# Designing a minibinder for 6,7-dimethyl-8-ribityllumazine synthase

The target is 6,7-dimethyl-8-ribityllumazine synthase from Chlamydia trachomatis serovar A.

Target sequence: MKPLKGCPVAKDVRVAIVGSCFNSPIADRLVAGAQETFFDFGGDPSSLTIVRVPGAFEIPCAIKKLLSTSGQFHAVVACGVLIQGETSHYEHIADSVAAGVSRLSLDFCLPITFSVITAPNMEAAWERAGIKGPNLGASGMKTALEMASLFSLIGKE

Starting binder: MSITIEDNIATVELDSGTDEELSPEMVAAARAAIERLIAEILGTGEPYLIIVRYRISRDGEEKEDSFGLQVLPGSDRAALLAKVERKVARLQ

Structure prediction before any mutation:
Amino acid sequence: MKPLKGCPVAKDVRVAIVGSCFNSPIADRLVAGAQETFFDFGGDPSSLTIVRVPGAFEIPCAIKKLLSTSGQFHAVVACGVLIQGETSHYEHIADSVAAGVSRLSLDFCLPITFSVITAPNMEAAWERAGIKGPNLGASGMKTALEMASLFSLIGKE
Amino acid sequence: MSITIEDNIATVELDSGTDEELSPEMVAAARAAIERLIAEILGTGEPYLIIVRYRISRDGEEKEDSFGLQVLPGSDRAALLAKVERKVARLQ
């Protein structure tokens, strides 16, 4: 018996990217990376929705509003950038956003990938946006597509 | 290197075996295969997706990754080949 495993194919897949604007040059690169990845794997432009919010803290409520009022989606990619100021405050925001996104994923029973950079400084944040290594937004979209594919396999006869 | 085609998805699989990176010869073969696939696909008039999967060994662990290339009817071959060059460069 072969285990169920998703494939990052975007044909007939509807995805939303919910990206914060804070640290916009880096945040824009995450959203662009996610968008390019959706198209690279065969996505239809009409099946991609992009929502921009002021900061990372606004991501969970924007996702909830979107999923409660718009057409059906197969996955969501959350993109944002948090760079260390006061260590405890920045980490609490990151934890709050991650917890909110995780709960929404369970509540709506769909994949929501977390492409929110949490970095100690600007240079580290840029690296995770694809300057030196993988673009976290692109990685998040690929995972979202794999999970959407996996969900279509689970429970099918 | 193997190539399978199903449901207008062409999958190119590259495996370094135990090496930490793909050989220049395998990367060159992959590029040539992808360029051939693009030419054939454009001739069909149908949309295809090319997925390149590659597996390498690093620090005793296998790493698996992939990239995609959508090929639509009427696409500019030169633009597709330029995109292939950027993606293949990431393999070495």

Every structure and binding outcome here is a computed prediction, with no experimental measurement behind it.

## Trial 1: Leu69 to His

Which way does binding move when the starting binder's Leu69 becomes His?

Prediction: It deteriorates sharply.

Leu69, on the binder's fourth strand, forms a backbone-to-backbone hydrogen bond with the target's Asp40. With histidine, the binder cannot be placed reliably. That bond needs no particular side chain, so the polar ring may instead unsettle the strand presenting it. The starting binder remains the working design.

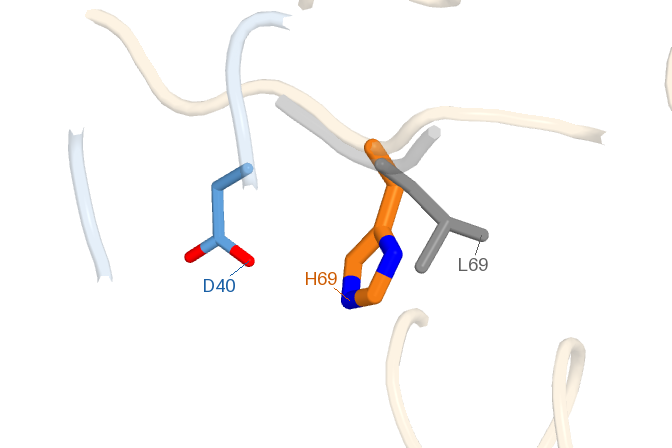
Leu69 to His near the target's Asp40, with the old side chain gray, the new one orange and target residues blue. In every panel, a dashed line is a polar contact in that particular model; the text follows the consensus of the predictions, so the two can differ.

## Trial 2: Leu49 to Val and Gly68 to Arg

Would adopting Leu49 to Val and Gly68 to Arg improve the working design?

Prediction: No, it is a major setback.

Leu49, on the third strand, rests against the target's Val9 and Phe41, while Gly68, on the fourth, grazes Asp40 and Phe41. The variant finds no dependable binding position. Valine may be too short, arginine too bulky, or both. Neither is kept.

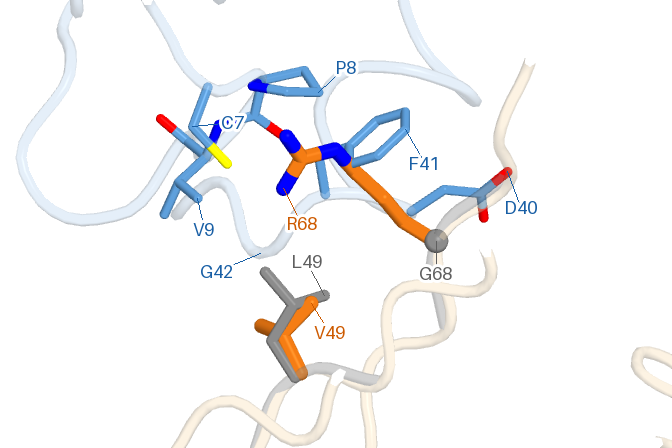
Leu49 to Val and Gly68 to Arg, overlaid on the earlier design's pose, near the target's Val9, Asp40 and Phe41.

## Trial 3: Ser66 to Tyr

Does Ser66 to Tyr raise binding?

Prediction: It does.

On the fourth strand, serine only brushes the target's Pro8, Phe41 and Lys142. Tyrosine lies against Cys7, Pro8 and Phe41, its hydroxyl hydrogen-bonds to the Gly6 backbone, and its own backbone bonds to Lys142. The ring probably covers hydrophobic surface that serine leaves exposed, outweighing a lost contact between the binder's Ile9 and the target's Val9. Tyr66 joins the working design.

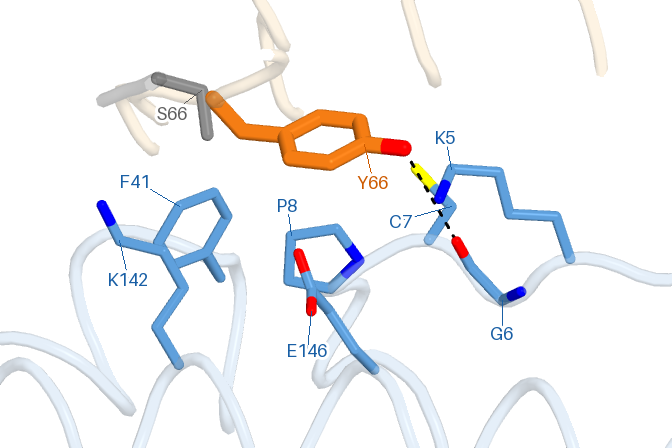
Ser66 to Tyr among the target's Gly6, Cys7, Pro8, Phe41 and Lys142.

## Trial 4: Gln70 to Ala

If the working design acquires Gln70 to Ala, where does binding go?

Prediction: Probably nowhere; it stays about flat.

Gln70, on the fourth strand, touches the target's Gly42 and hydrogen-bonds to its backbone. Alanine loses both interactions but preserves the backbone bond to Asp40, and the binder's Ile9 regains the target's Val9. Glutamine's side chain apparently adds little overall, though it stays for now.

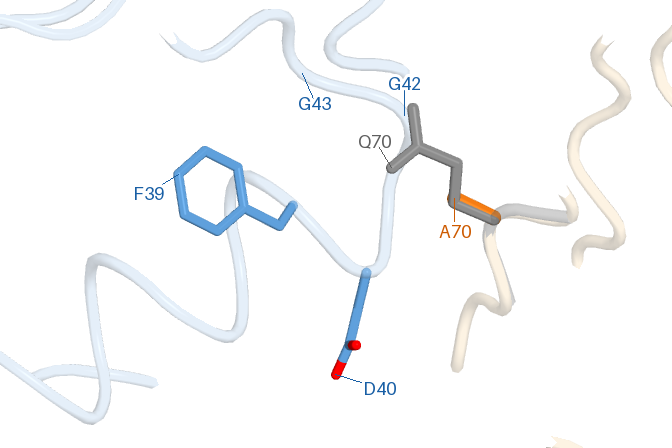
Gln70 to Ala beside the target's Phe39, Asp40 and Gly42.

## Trial 5: Leu49 to Phe and Phe67 to Met

Is binding tighter or looser after Leu49 to Phe and Phe67 to Met?

Prediction: Much looser.

Phe49 keeps leucine's contacts with the target's Val9 and Phe41 and adds Gly42. Position 67, on the fourth strand, skims Phe41 before and after. The binder's Lys83 gains a salt bridge to the target's Glu36, while Gln70 reaches Phe39 but loses its Gly42 hydrogen bond. These shifts hint at a displaced binder without explaining so large a drop. Both mutations are discarded.

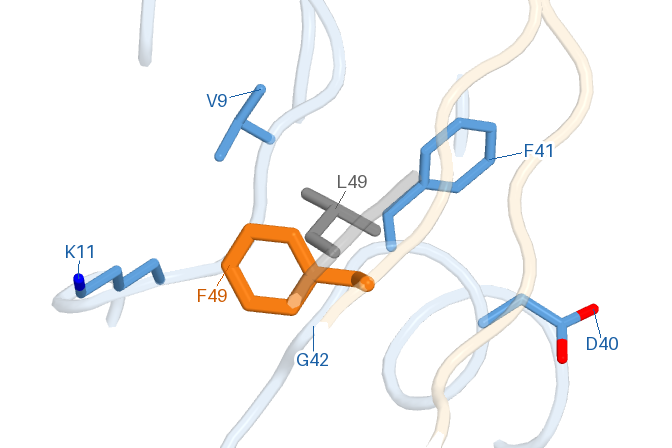
Leu49 to Phe near the target's Val9, Phe41 and Gly42.

## Trial 6: Gln70 to Asn and Gly74 to Asp

Do Gln70 to Asn and Gly74 to Asp leave binding unaffected?

Prediction: No, binding rises.

Asn70 trades glutamine's hydrogen bond to the target's Gly42 backbone for one to the Phe39 backbone. It nestles against Asp40 and Gly42 and retains the backbone bond to Asp40. Position 74, in a loop, stays clear of the target. The shorter amide may fit better, although its effect is not isolated. Both mutations enter the working design.

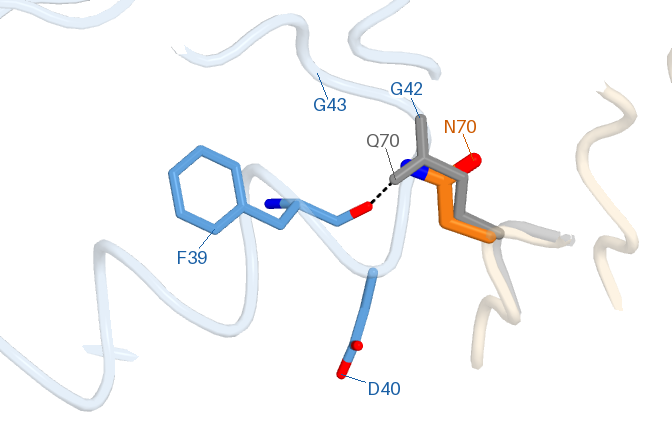
Gln70 to Asn beside the target's Phe39, Asp40 and Gly42.

## Trial 7: Leu49 to His and Ile56 to Ser

How does binding change with Leu49 to His and Ile56 to Ser?

Prediction: It deteriorates greatly.

No trustworthy complex emerges. Histidine brings polarity where leucine meets the target's hydrophobic Val9 and Phe41. Ile56 makes no lasting target contact, but serine could weaken the binder's third strand. Either might be responsible, and neither is kept.

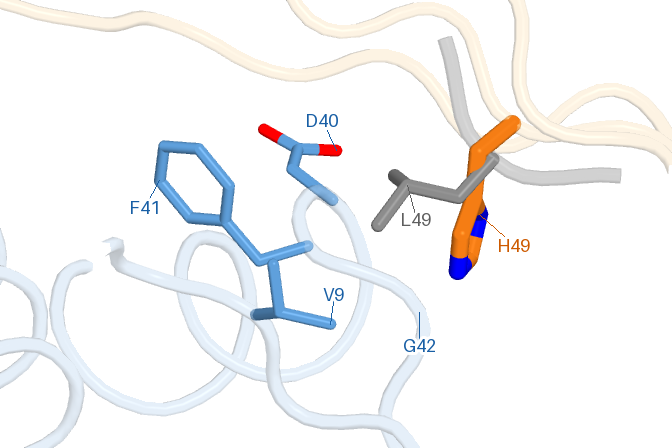
Leu49 to His near the target's Val9 and Phe41.

## Trial 8: Leu49 to Asp

Would Leu49 to Asp make a better binder?

Prediction: No, a far worse one.

The binder's placement again becomes uncertain, this time from a lone mutation. Aspartate replaces leucine's nonpolar contact with the target's Val9 and Phe41 with a charge that is probably costly to shield from water. Leu49 stays.

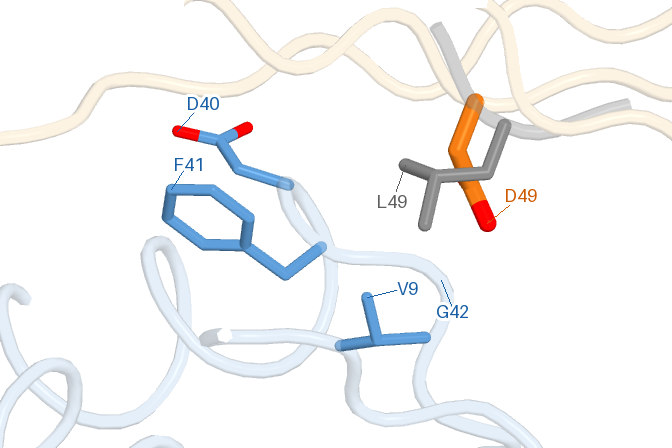
Leu49 to Asp near the target's Val9, Asp40 and Phe41.

## Trial 9: Ile41 to Ala

Does changing the binder's Ile41 to Ala strengthen binding?

Prediction: It doesn't; binding is about level.

Neither side chain at this first-helix position engages the target. Elsewhere, the binder's Ile51 gains contact with the target's Phe41, while Leu69 and Lys87 lose their bonds to Asp40, with little net effect. The working design is unchanged.

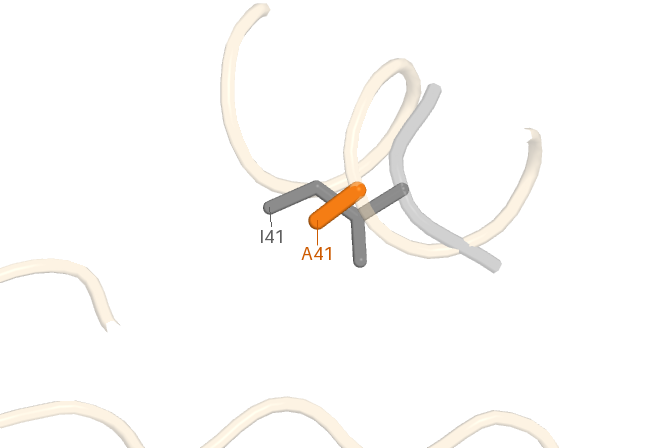
Ile41 to Ala, with no target residue close enough to draw.

## Trial 10: Ala39 to Asp and Tyr66 to Arg

Suppose the working design takes on Ala39 to Asp and Tyr66 to Arg: which way does binding move?

Prediction: Steeply downward, most likely.

Arg66 keeps the target's Pro8 and the Lys142 bond, but loses Cys7 and Phe41 and brings positive charge near Lys5. Lost packing and repulsion are plausible causes, though Asp39, away from the target on the binder's first helix, may contribute. New salt bridges from the binder's Lys83 and Arg86 to the target's Glu36 do not compensate. Both mutations are dropped.

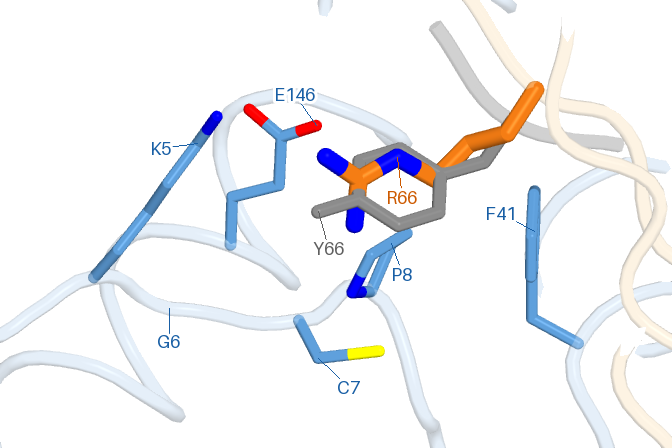
Tyr66 to Arg among the target's Lys5, Cys7, Pro8 and Phe41.

## Trial 11: Gly43 to Ala and Arg58 to Val

Do the binder mutations Gly43 to Ala and Arg58 to Val tighten or loosen binding?

Prediction: Neither, really.

Position 43, on the first helix, and position 58, on the third strand, form no persistent target contacts before or after, which probably explains the indifference. Neither mutation is carried forward.

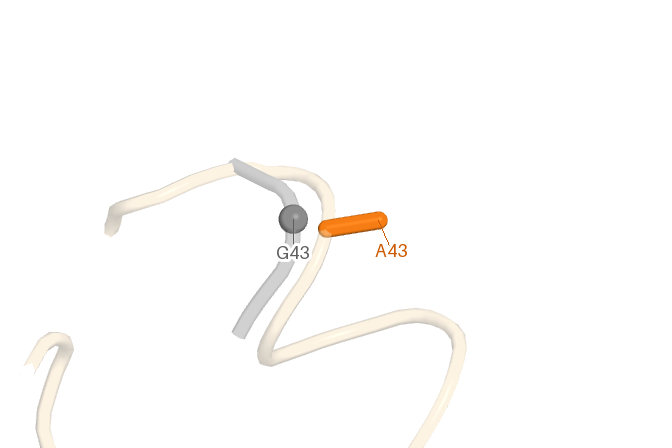
Gly43 to Ala, with no target residue within drawing range.

## Trial 12: Thr11 to His

Is it true that Thr11 to His leaves binding unaffected?

Prediction: Yes, essentially.

Neither residue holds onto the target from this second-strand position. The binder's Ile51 picks up the target's Phe41, to no evident benefit. Thr11 stays.

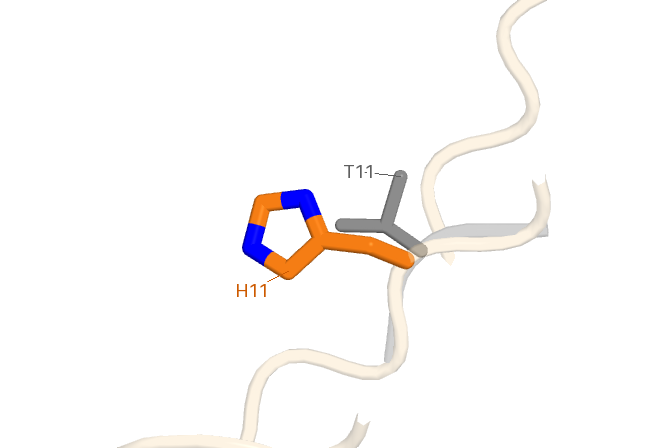
Thr11 to His, with no target residue near enough to show.

## Trial 13: Ile51 to Tyr and Tyr66 to Phe

In which direction do Ile51 to Tyr and Tyr66 to Phe shift binding?

Prediction: It deteriorates severely.

On the third strand, Ile51 touches the target's Val9; tyrosine also reaches Cys7, Pro8 and Phe41. Phe66 matches Tyr66's contacts, which in this working design no longer include the Gly6 hydrogen bond. The contacts thus leave the drop unexplained, although two rings might crowd the same patch. Neither mutation is kept.

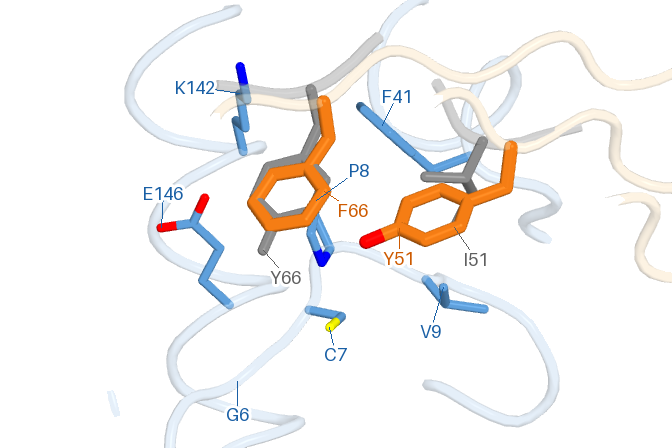
Ile51 to Tyr and Tyr66 to Phe around the target's Cys7, Pro8, Val9 and Phe41.

## Trial 14: Leu49 to Phe and Arg90 to Ile

Would Leu49 to Phe with Arg90 to Ile improve on the working design?

Prediction: No, it is a setback.

Phe49 again adds the target's Gly42 to Val9 and Phe41, while the binder's Asn70 loses its Gly42 contact. Position 90, on the second helix, stays off the target. Both Phe49 variants fare worse, suggesting an oversized ring, though each carries another mutation. The working design stands.

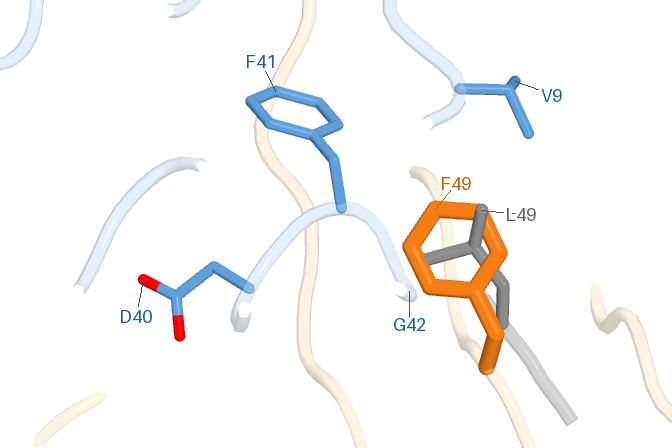
Leu49 to Phe against the target's Val9, Phe41 and Gly42.

## Trial 15: Tyr66 to Leu

Does Tyr66 to Leu increase binding?

Prediction: It doesn't; it lowers it.

Leucine touches the target's Pro8, Phe41 and Lys142 and keeps the backbone bond, but misses Cys7. The binder's Asp7 also loses a hydrogen bond to the target's Lys11. Hydrophobicity alone seems insufficient without tyrosine's reach and flat face. Tyr66 stays.

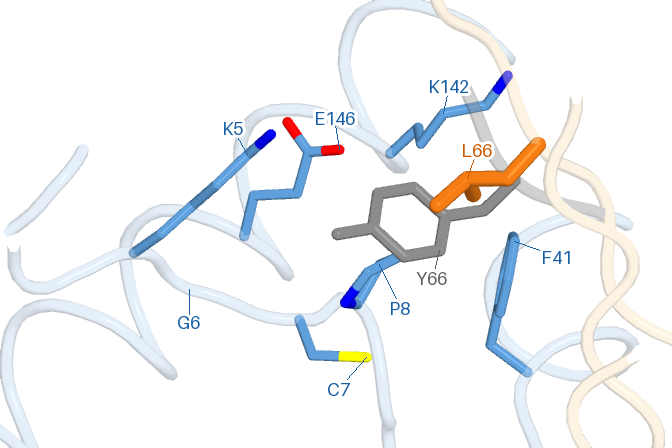
Tyr66 to Leu among the target's Cys7, Pro8, Phe41 and Lys142.

## Trial 16: Ser16 to Ala and Leu69 to Ile

Where does binding head if the working design gains Ser16 to Ala and Leu69 to Ile?

Prediction: Upward, most likely.

Position 16 lies in a loop off the interface. Ile69 only grazes the target's Asp40, losing leucine's backbone bond, while the binder's Lys83 now rests against Asp40. The contacts do not clearly explain the gain. Isoleucine, nonpolar and strand-favoring, may steady the fourth strand where histidine does not, but Ala16 could also matter. Both join the working design.

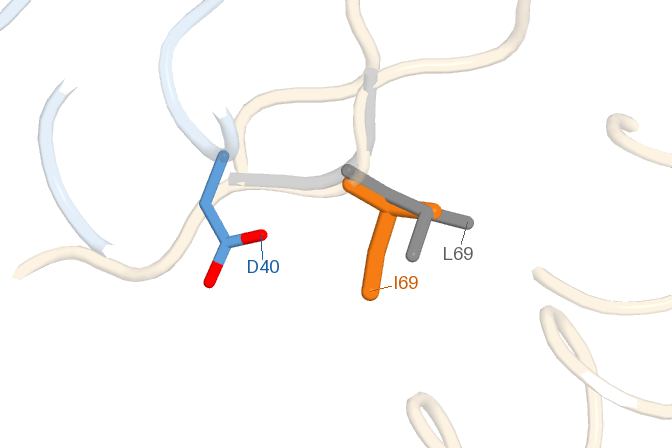
Leu69 to Ile near the target's Asp40.

## Trial 17: Ile41 to Ala and Arg58 to Val

Is binding tighter or looser when the binder combines Ile41 to Ala with Arg58 to Val?

Prediction: Much the same.

Both positions remain out of contact with the target. The binder's Lys83 stops resting against the target's Asp40 but keeps the salt bridge, which may be what matters. Neither mutation is adopted.

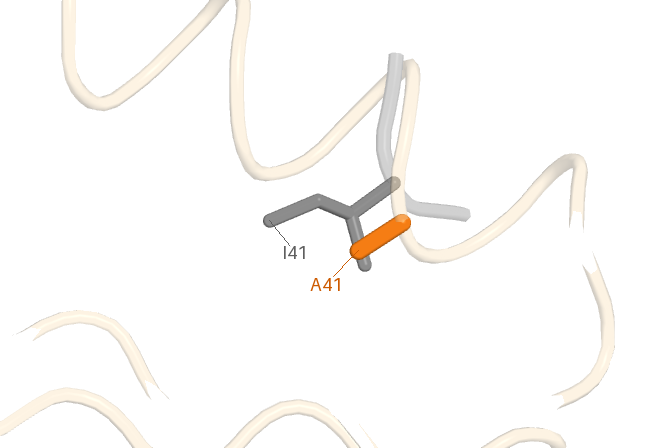
Ile41 to Ala, with no target residue close enough to appear.

## Trial 18: Lys83 to Arg

Does Lys83 to Arg leave binding as it is?

Prediction: No, binding drops.

From the second helix, Lys83 lies against the target's Asp40 and forms a salt bridge with it. Arginine keeps the charge but only brushes Phe39 and Asp40, without the bridge. Its broader tip probably fits this geometry less well. Lys83 stays.

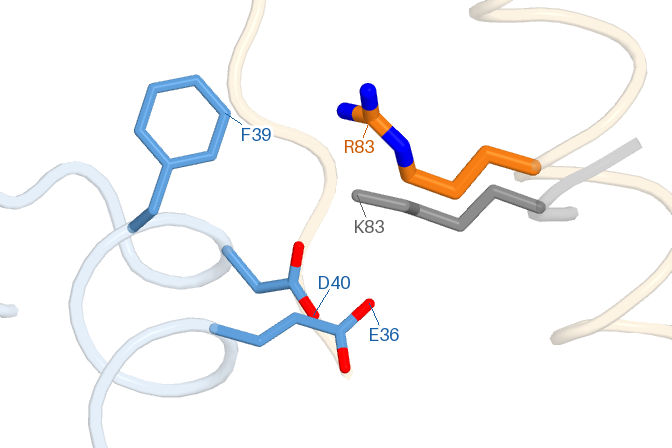
Lys83 to Arg near the target's Glu36, Phe39 and Asp40.

## The final design

The best design comes from trial 16 and carries Ser16 to Ala, Ser66 to Tyr, Leu69 to Ile, Gln70 to Asn and Gly74 to Asp. It is predicted to bind far better than the starting binder, through a confidently modelled interface.

Final binder: MSITIEDNIATVELDAGTDEELSPEMVAAARAAIERLIAEILGTGEPYLIIVRYRISRDGEEKEDYFGINVLPDSDRAALLAKVERKVARLQ

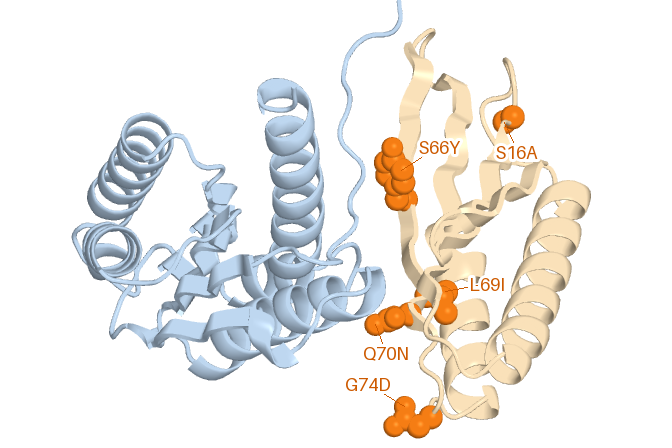
The final complex, with the target pale blue, the binder pale orange and side chains that differ from the start as orange spheres.

## What this target wants from a binder

The predictions favor covering the target's hydrophobic Cys7, Pro8, Val9 and Phe41 with tyrosine at binder position 66, leucine at 49 and isoleucine at 51. Beside that patch, they favor a nonpolar residue at 69 and asparagine at 70, which hydrogen-bonds to the backbone of the target's Phe39 and Asp40, although Ile69 and Asn70 each arrive with another mutation.

Charge pairs complete the modelled interface. The binder's Lys83 and Lys87 meet the target's Asp40, while its Glu64 and Asp65 meet Lys5 and Lys142. Only Lys83 is tested, and lysine is preferred to arginine there.

The predictions argue against aspartate at 49, leucine at 66, histidine at 69 and, less directly, arginine at 66 or added bulk at 49, 51 and 68. Extra contacts alone are a poor guide, since salt bridges to the target's Glu36 appear only in variants predicted to bind worse.